Side-chain edits in a nanobody against a Nymphalidae galectin

The site on this galectin from Nymphalidae posed a problem of mixed chemistry. Its strands and loops placed acidic side chains beside basic ones, with an exposed tyrosine and a few aliphatic residues among them, so a nanobody had to cover the nonpolar patches while accommodating both kinds of charge. All structures and binding changes described here were predicted by a computational model, not observed.

Target sequence: MDVNSSRENNEVYGTVLNGQASSAWPESHLQNEIMFRLPRPLNANDEIEISGRMIPNPERLFLNLMTGTNVPDYHNIACQVEASFSVQNIFLRCIENGNKYEEVLDQYPADLFPDSEFKFIIKVRVNGSQILDIDIGESYAGSLELKHNLRDITFLSLSNDITKVDELKFRFA

Starting nanobody: QVQLVESGGGLVQVGGSLRLSCVVSGSINDDYDIGWYRQAPGKRREMVADIHYTRKTLYAGSVKGRFTISRDNAKKTSYLQMNNVKPEDTGVYYCRLLFDGIYWGQGTQVTVSS

Computed backbone of the complex, before any changes:
């Protein structure tokens, strides 16, 4: 019984941020953010699937899994995926106490986001450490070893060239 | 403790081929990811190829179609087959393993000459 996906696409938590222009740090600039609160802490083998649409000729898209108790903590982002169409790369980051740890995946976003659509599947793996396996579209895009505890991940957001979220689905193991 | 030993580096002509090997030793099961990263002088270390424990593969766009990663779990070995090499492929190639942490090998030099 999949009761969470359709009802949570557009309403779960509203927008926690107002989409304001960013800070003094030009490398991190989130706009037009759509924010969801996770219904419970993530555990091994849980999956998050989120899909929707972008503007016709996107330049940037962010997906963030963030910490925070009542509001998201932008200095502690457990997982950030940036698709940059302008530089033709995918970036996978952790932000820990404001410090950015980044891997460049050297992937072409046009191959992963057909027809102005996005689909992310995030799978939780625990095998001595806590790992997120990330699929974009139908392709494995990379894995991130978490620096934050799974229990502390509380928010999911999409931002920038997103026009809407069509489906948000949690598969709890 | 997990250890990684790379081999197979060396000098290769532009357009040529080279095969790198990474042998994993230590007490681990097969639920690890293993991959190859490279670093040219003055540049940061970048991902080249990775093979997930489920055998799904990932390649940097700059090597896709030319390099092939594989793994042999019985031999605890990952291979990177480098075909049609280019000067920009020159660098130190590191094996990287993700299991209960990140482990790095010592690196093996690949030099592409014209």
């Amino acid at each position: 019984m999949d009761v969470n996906s359709s009802r949570e696409n557009n309403e779960v938590y509203g927008t926690v941020l107002n989409g304001q222009a960013s800070s003094a740090w030009p490398e991190s600039h989130l706009q037009n953010e759509i924010m969801f609160r996770l219904p419970r802490p993530l555990n091994a083998n849980d999956e998050i699937e989120i899909s929707g649409r972008m503007i016709p000729n996107p330049e940037r898209l962010f997906l963030n899994l963030m910490t925070g108790t009542n509001v998201p903590d932008y200095h502690n982002i457990a997982c950030q995926v940036e698709a940059s169409f302008s530089v033709q790369n995918i970036f996978l980051r952790c932000i820990e106490n404001g410090n950015k740890y980044e891997e460049v995946l050297d992937q072409y976003p046009a191959d992963l986001f057909p027809d102005s659509e996005f689909k992310f599947i995030i799978k939780v793996r625990v095998n001595g450490s806590q790992i997120l396996d990330i699929d974009i579209g139908e392709s494995y895009a990379g894995s991130l070893e978490l620096k934050h505890n799974l229990r502390d991940i509380t928010f999911l957001s999409l931002s920038n060239d997103i026009t809407k979220v069509d489906e948000l689905k949690f598969r709890f193991a | 403790q997990v250890q990684l030993v790379e081999s197979g580096g060396g000098l290769v002509q532009v357009g040529g081929s080279l095969r790198l090997s990474c042998v994993v030793s230590g007490s681990i099961n097969d639920d690890y990811d293993i991959g190859w990263y490279r670093q040219a002088p003055g540049k940061r270390r970048e991902m080249v190829a990775d093979i997930h424990y489920t055998r799904k593969t990932l390649y940097a766009g700059s090597v896709k179609g030319r390099f092939t990663i594989s793994r042999d779990n019985a031999k605890k070995t990952s291979y990177l087959q480098m075909n049609n090499v280019k000067p920009e492929d020159t660098g130190v190639y590191y094996c990287r393993l993700l299991f209960d942490g990140i482990y790095w090998g010592q690196g093996t030099q690949v030099t592409v000459s014209s």

Numbering is sequential along each chain and follows no antibody scheme. At the start, the binder's framework lay along target E102 to D106, CDR1 met target R125 and N127, CDR2 covered target D133 and Y140, and CDR3 reached target I131 and E145.

The first mutant, I to N at position 102, was less likely to bind than the starting design, by the model. In CDR3, binder I102 had rested against target E145, whereas the mutant could not be placed reliably. A polar amide may have been a poor substitute for that hydrocarbon surface.

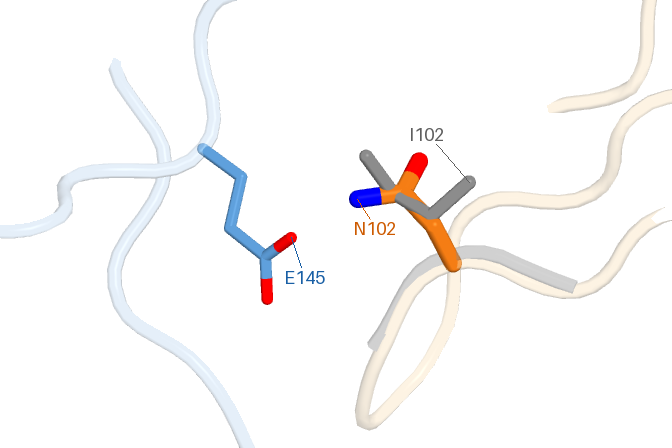
I to N at position 102 is overlaid on the earlier pose near target E145, with the old side chain gray, the new one orange and target residues blue. Here and below, any dashes link polar atoms that lie close in one sampled model; the text counts only contacts that most of the models share.

Changing R to Y at position 96 lowered the modelled likelihood of binding. This CDR3 arginine had only grazed target E103, and no dependable complex emerged with tyrosine. Losing a positive charge near that carboxylate was a plausible cause. The starting design remained the running best.

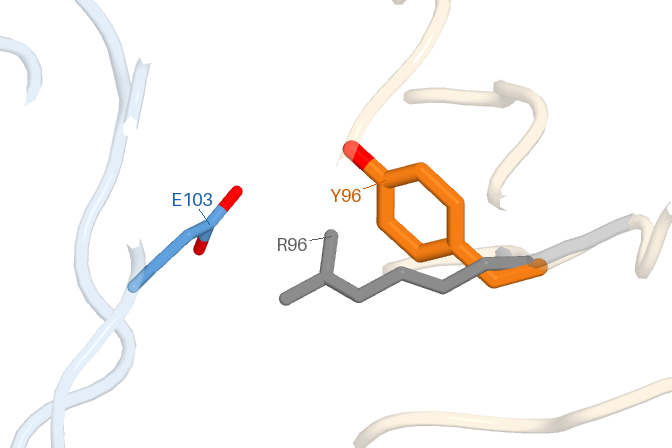
R to Y at position 96 is overlaid on the earlier pose beside target E103.

With L to A at position 58 and F to Y at position 99, the model found the nanobody far more likely to bind. In CDR2, L58 had touched target Q107, Y140 and A141, while the smaller A58 lay against Y140. In CDR3, the backbone hydrogen bond from F99 to target S129 gave way to slight contact of Y99 with target N127, S129 and I131.

The framework contacts also shifted. Binder R44 moved its salt bridge from target E102 to D106, which gained a hydrogen bond from the backbone of binder M47 and lost one from binder S62. Less bulk at position 58 may have let the nanobody settle differently, but neither edit was tested alone. Both were carried forward.

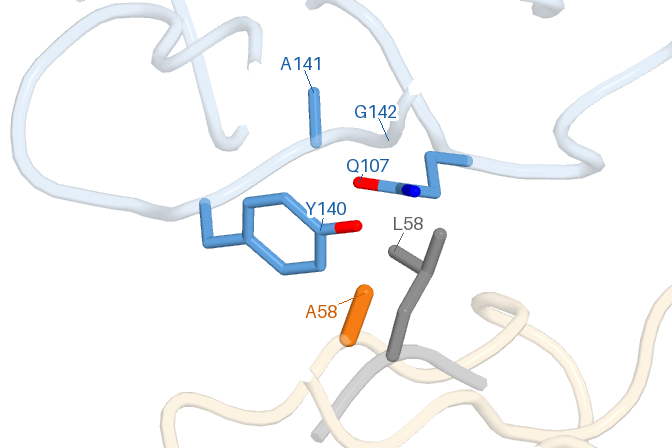
L to A at position 58 is shown with target Q107, Y140 and A141.

Next came D to S at position 33, which made binding far more likely in the model. In CDR1, D33 had formed a salt bridge with target R125 but also sat close to the negative target D133. Serine held R125 through a hydrogen bond, and binder D50 and L98 gained packing against target Y140 and S143, respectively. Relief of the repulsion apparently outweighed the lost salt bridge. This mutant became the running best.

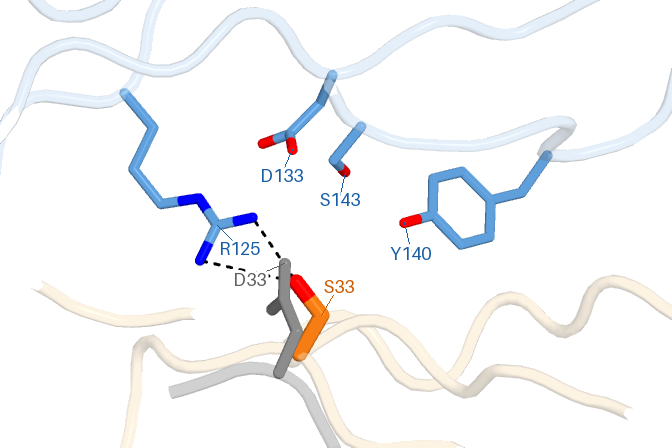
D to S at position 33 is shown with target R125, D133, Y140 and S143.

A mutant combining D to N at position 31 with Y to L at position 53 was more likely to bind, by the model. N31 in CDR1 kept the backbone hydrogen bonds to target R125 and N127, adding packing against R125 and a further hydrogen bond to N127. L53 in CDR2 leaned on R125 as tyrosine had. An amide can donate as well as accept hydrogen bonds, which may have helped, although the two edits were not separated. Both were kept, despite lost contacts such as that of binder K56 with target Y140.

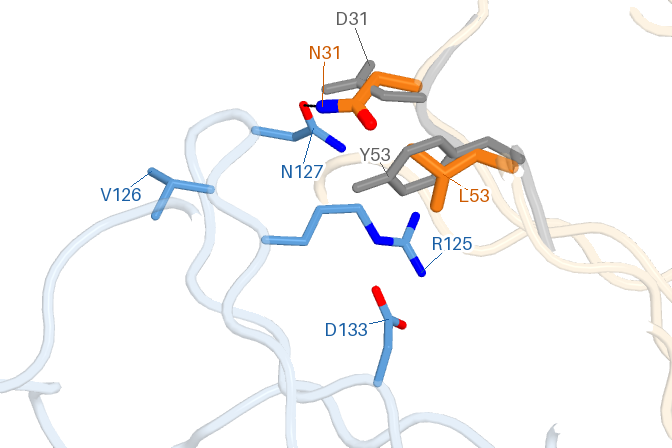
D to N at position 31 and Y to L at position 53 appear near target R125 and N127, with the old binder overlaid on the new pose.

Pairing Y to S at position 59 with I to S at position 102 made predicted binding far less likely. Y59 in CDR2 and I102 had by now only brushed target Q107 and E145, respectively, yet the mutant had no reliable placement. Such light contacts did not explain the loss, and the large side chains may instead have supported the binder's own structure. Neither edit was kept.

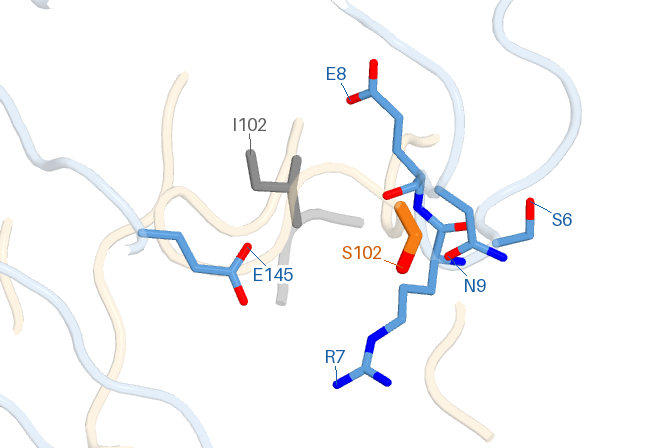
I to S at position 102 is overlaid on the earlier pose near target S6 to N9 and E145.

After N to P at position 31, the nanobody was far less likely to bind, according to the model. N31 had hydrogen-bonded to target R125 and N127, partly through its backbone, and the mutant gave no trustworthy complex. Proline lacks a backbone NH and restricts the chain, so it probably disturbed this part of CDR1. N31 stayed.

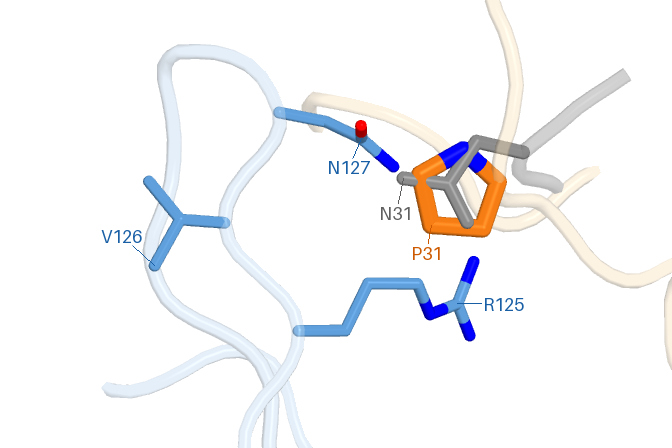
N to P at position 31 is overlaid on the earlier pose beside target R125, V126 and N127.

For N to Q at position 31 together with I to Q at position 102, the computed likelihood of binding fell sharply. The new contacts could not be determined. Glutamine's extra methylene may have pushed the amide out of register with target N127, but the edit near target E145 could equally have been responsible. Both were dropped.

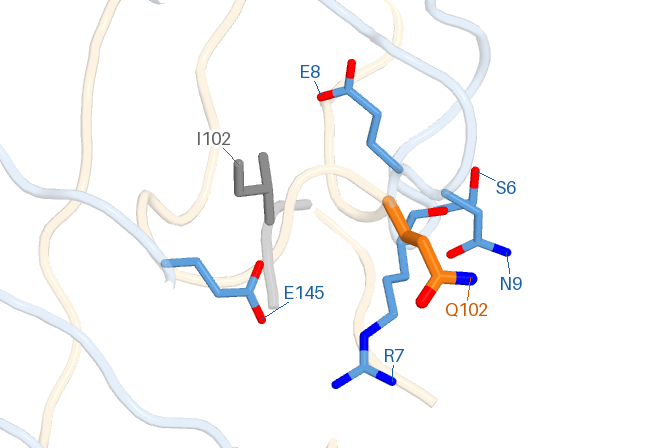
I to Q at position 102 is overlaid on the earlier pose near target S6 to N9 and E145.

The edit L to Y at position 98 left the nanobody less likely to bind, by the model. In CDR3, tyrosine retained leucine's backbone hydrogen bond to target R125 and its packing against I131. It also reached target S143, L144 and E145, hydrogen-bonding to the backbone of E145. However, binder S33 switched its hydrogen bond from target R125 to Y140, and binder D50 lost its own to Y140. The larger ring seemed to gain contacts at the expense of more useful ones, and L98 was retained.

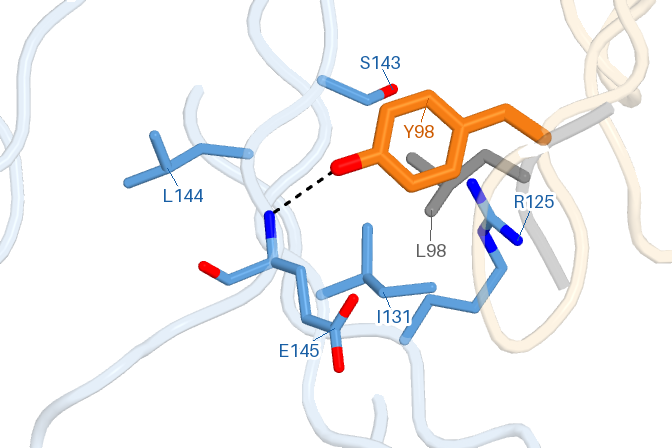
L to Y at position 98 is shown with target R125, I131 and S143 to E145.

Combining L to R at position 98 with I to V at position 102 made binding much less likely in the model. No credible arrangement was found. Arginine would have put a positive charge near target R125 and the nonpolar I131, while valine shortened the side chain beside target E145. Their separate effects were unknown, and the running best stood.

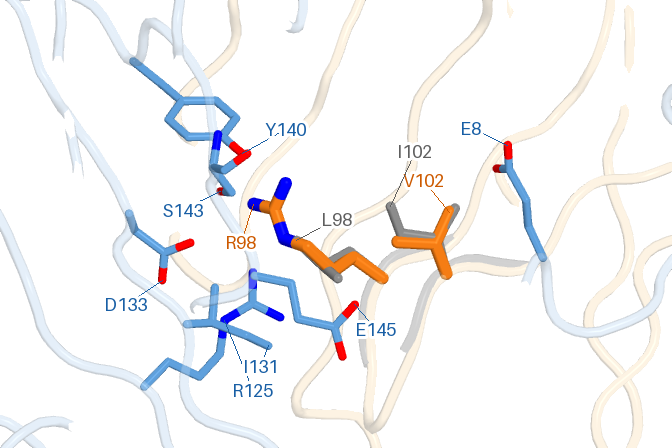
L to R at position 98 and I to V at position 102 are overlaid on the earlier pose near target R125, I131 and E145.

The mutant with Y to F at position 32 and Y to W at position 59 was predicted to be far less likely to bind. F32 in CDR1 skimmed target R125 as tyrosine had, and W59 only skimmed target Q107 and now D106. Elsewhere, binder N31 and M47 lost their backbone hydrogen bonds to target R125 and D106, respectively. M47 bonded to target V104 instead, and binder R44 returned to target E102. This suggested an indirect effect on how the nanobody sat, and both edits were discarded.

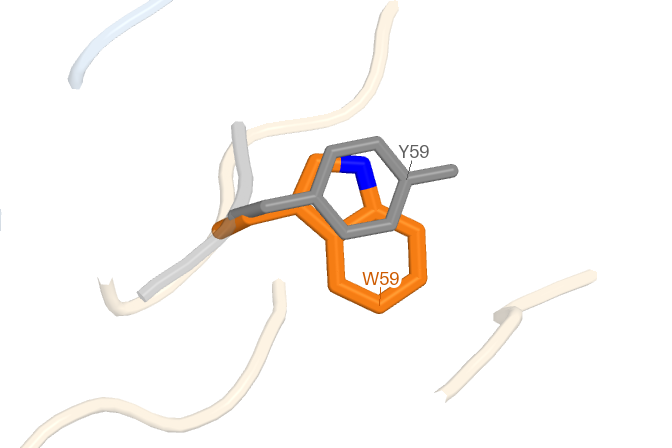
Y to W at position 59 is shown, with no target residue close enough to draw.

When H to R at position 52 accompanied D to L at position 100, the model rated binding far less likely. H52 in CDR2 had hydrogen-bonded to target D133 and nestled against D133 and Y140, whereas D100 in CDR3 had hardly met target N127, S129 and E145. The mutant's placement was uncertain. Arginine could in principle pair with D133, but may have been too long or too near target R125. Neither edit was adopted.

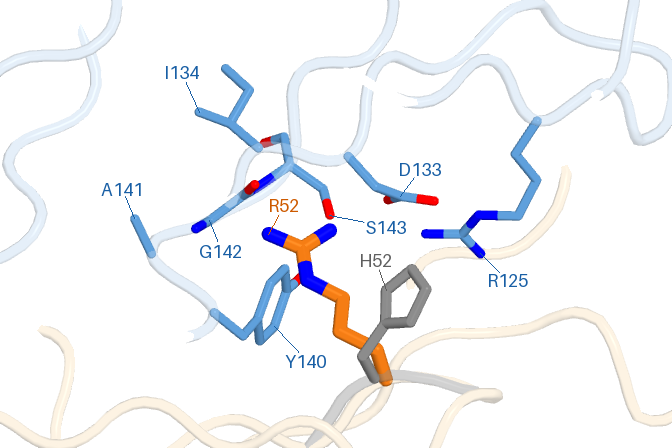
H to R at position 52 is overlaid on the earlier pose among target R125, D133 and Y140.

N to H at position 31, made alongside H to R at position 52, greatly reduced the modelled likelihood of binding. The edits replaced the binder's hydrogen-bonding partners for target N127 and D133, and no reliable complex resulted. Arginine's presence in this and the previous mutant cast suspicion on it without isolating it. The running best was unchanged.

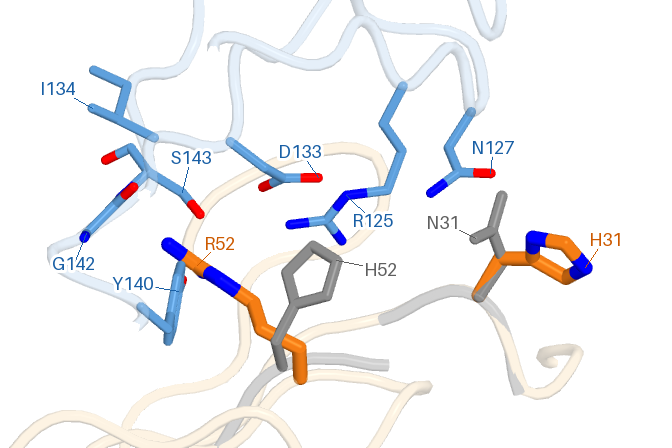
H to R at position 52 and N to H at position 31 are overlaid on the earlier pose near target R125, N127, D133 and Y140.

With H to Y at position 52 and I to L at position 102, binding was far less likely, by the model. The mutant could not be positioned with confidence. Tyrosine may have been too large for histidine's place by target D133 and Y140, though the altered branching beside target E145 may also have mattered. Both edits were set aside.

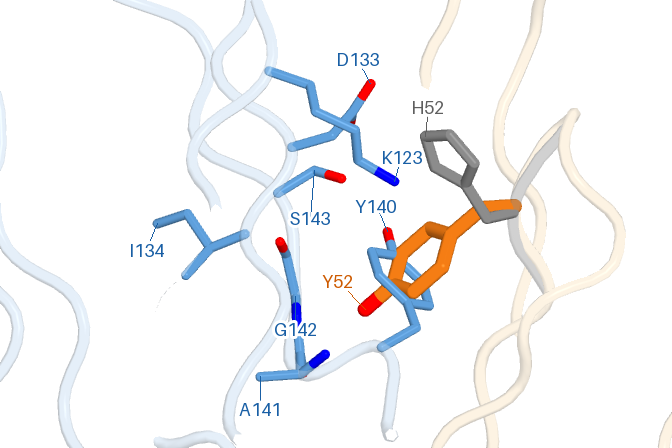
H to Y at position 52 is overlaid on the earlier pose near target K123, D133 and Y140.

Changing S to G at position 33 gave a mutant that the model judged far less likely to bind. Glycine removed the hydroxyl available to target R125 and may have loosened CDR1, and no dependable structure of the complex emerged. Removing the original negative charge was thus apparently not enough without a polar group in its place. S33 was kept.

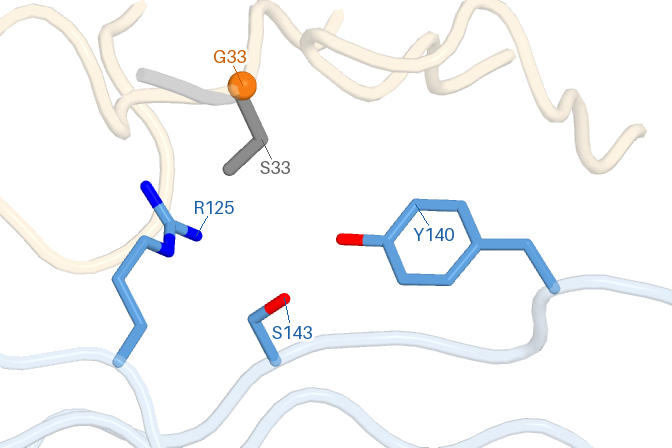
S to G at position 33 is overlaid on the earlier pose beside target R125, Y140 and S143.

The best design overall was the fifth mutant, which the model found far more likely to bind than the start. It carried D to N at position 31, D to S at position 33, Y to L at position 53, L to A at position 58 and F to Y at position 99.

Final nanobody: QVQLVESGGGLVQVGGSLRLSCVVSGSINDNYSIGWYRQAPGKRREMVADIHLTRKTAYAGSVKGRFTISRDNAKKTSYLQMNNVKPEDTGVYYCRLLYDGIYWGQGTQVTVSS

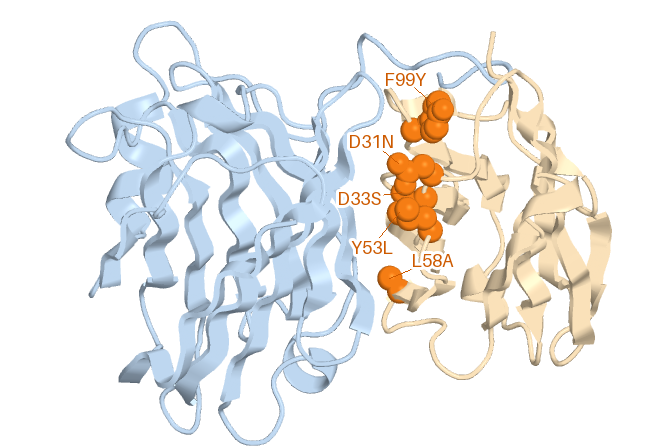
The whole final complex is shown with the target pale blue, the binder pale orange and the side chains that differ from the start as orange spheres.

The predictions favored compact, neutral hydrogen-bonding side chains facing target R125, N127 and D133: serine at binder position 33 and, on less direct evidence, asparagine at 31 and histidine at 52. Modest nonpolar side chains surrounded them, with L98 on target I131, L53 on target R125 and A58 on target Y140 and A141, although L53 and A58 arose only in paired edits. Binder R44 and R96 supplied positive charges for target D106 and E103, while the backbones of binder M47 and G61 also held D106.

The predictions disfavored aspartate or glycine at position 33, proline at 31, tyrosine at 96 or 98, and asparagine at 102. Every mutant that altered binder H52, Y59 or I102 lost ground, mostly in combination with another edit. The model therefore favored leaving these residues in place, even though Y59 and I102 made little contact with the target.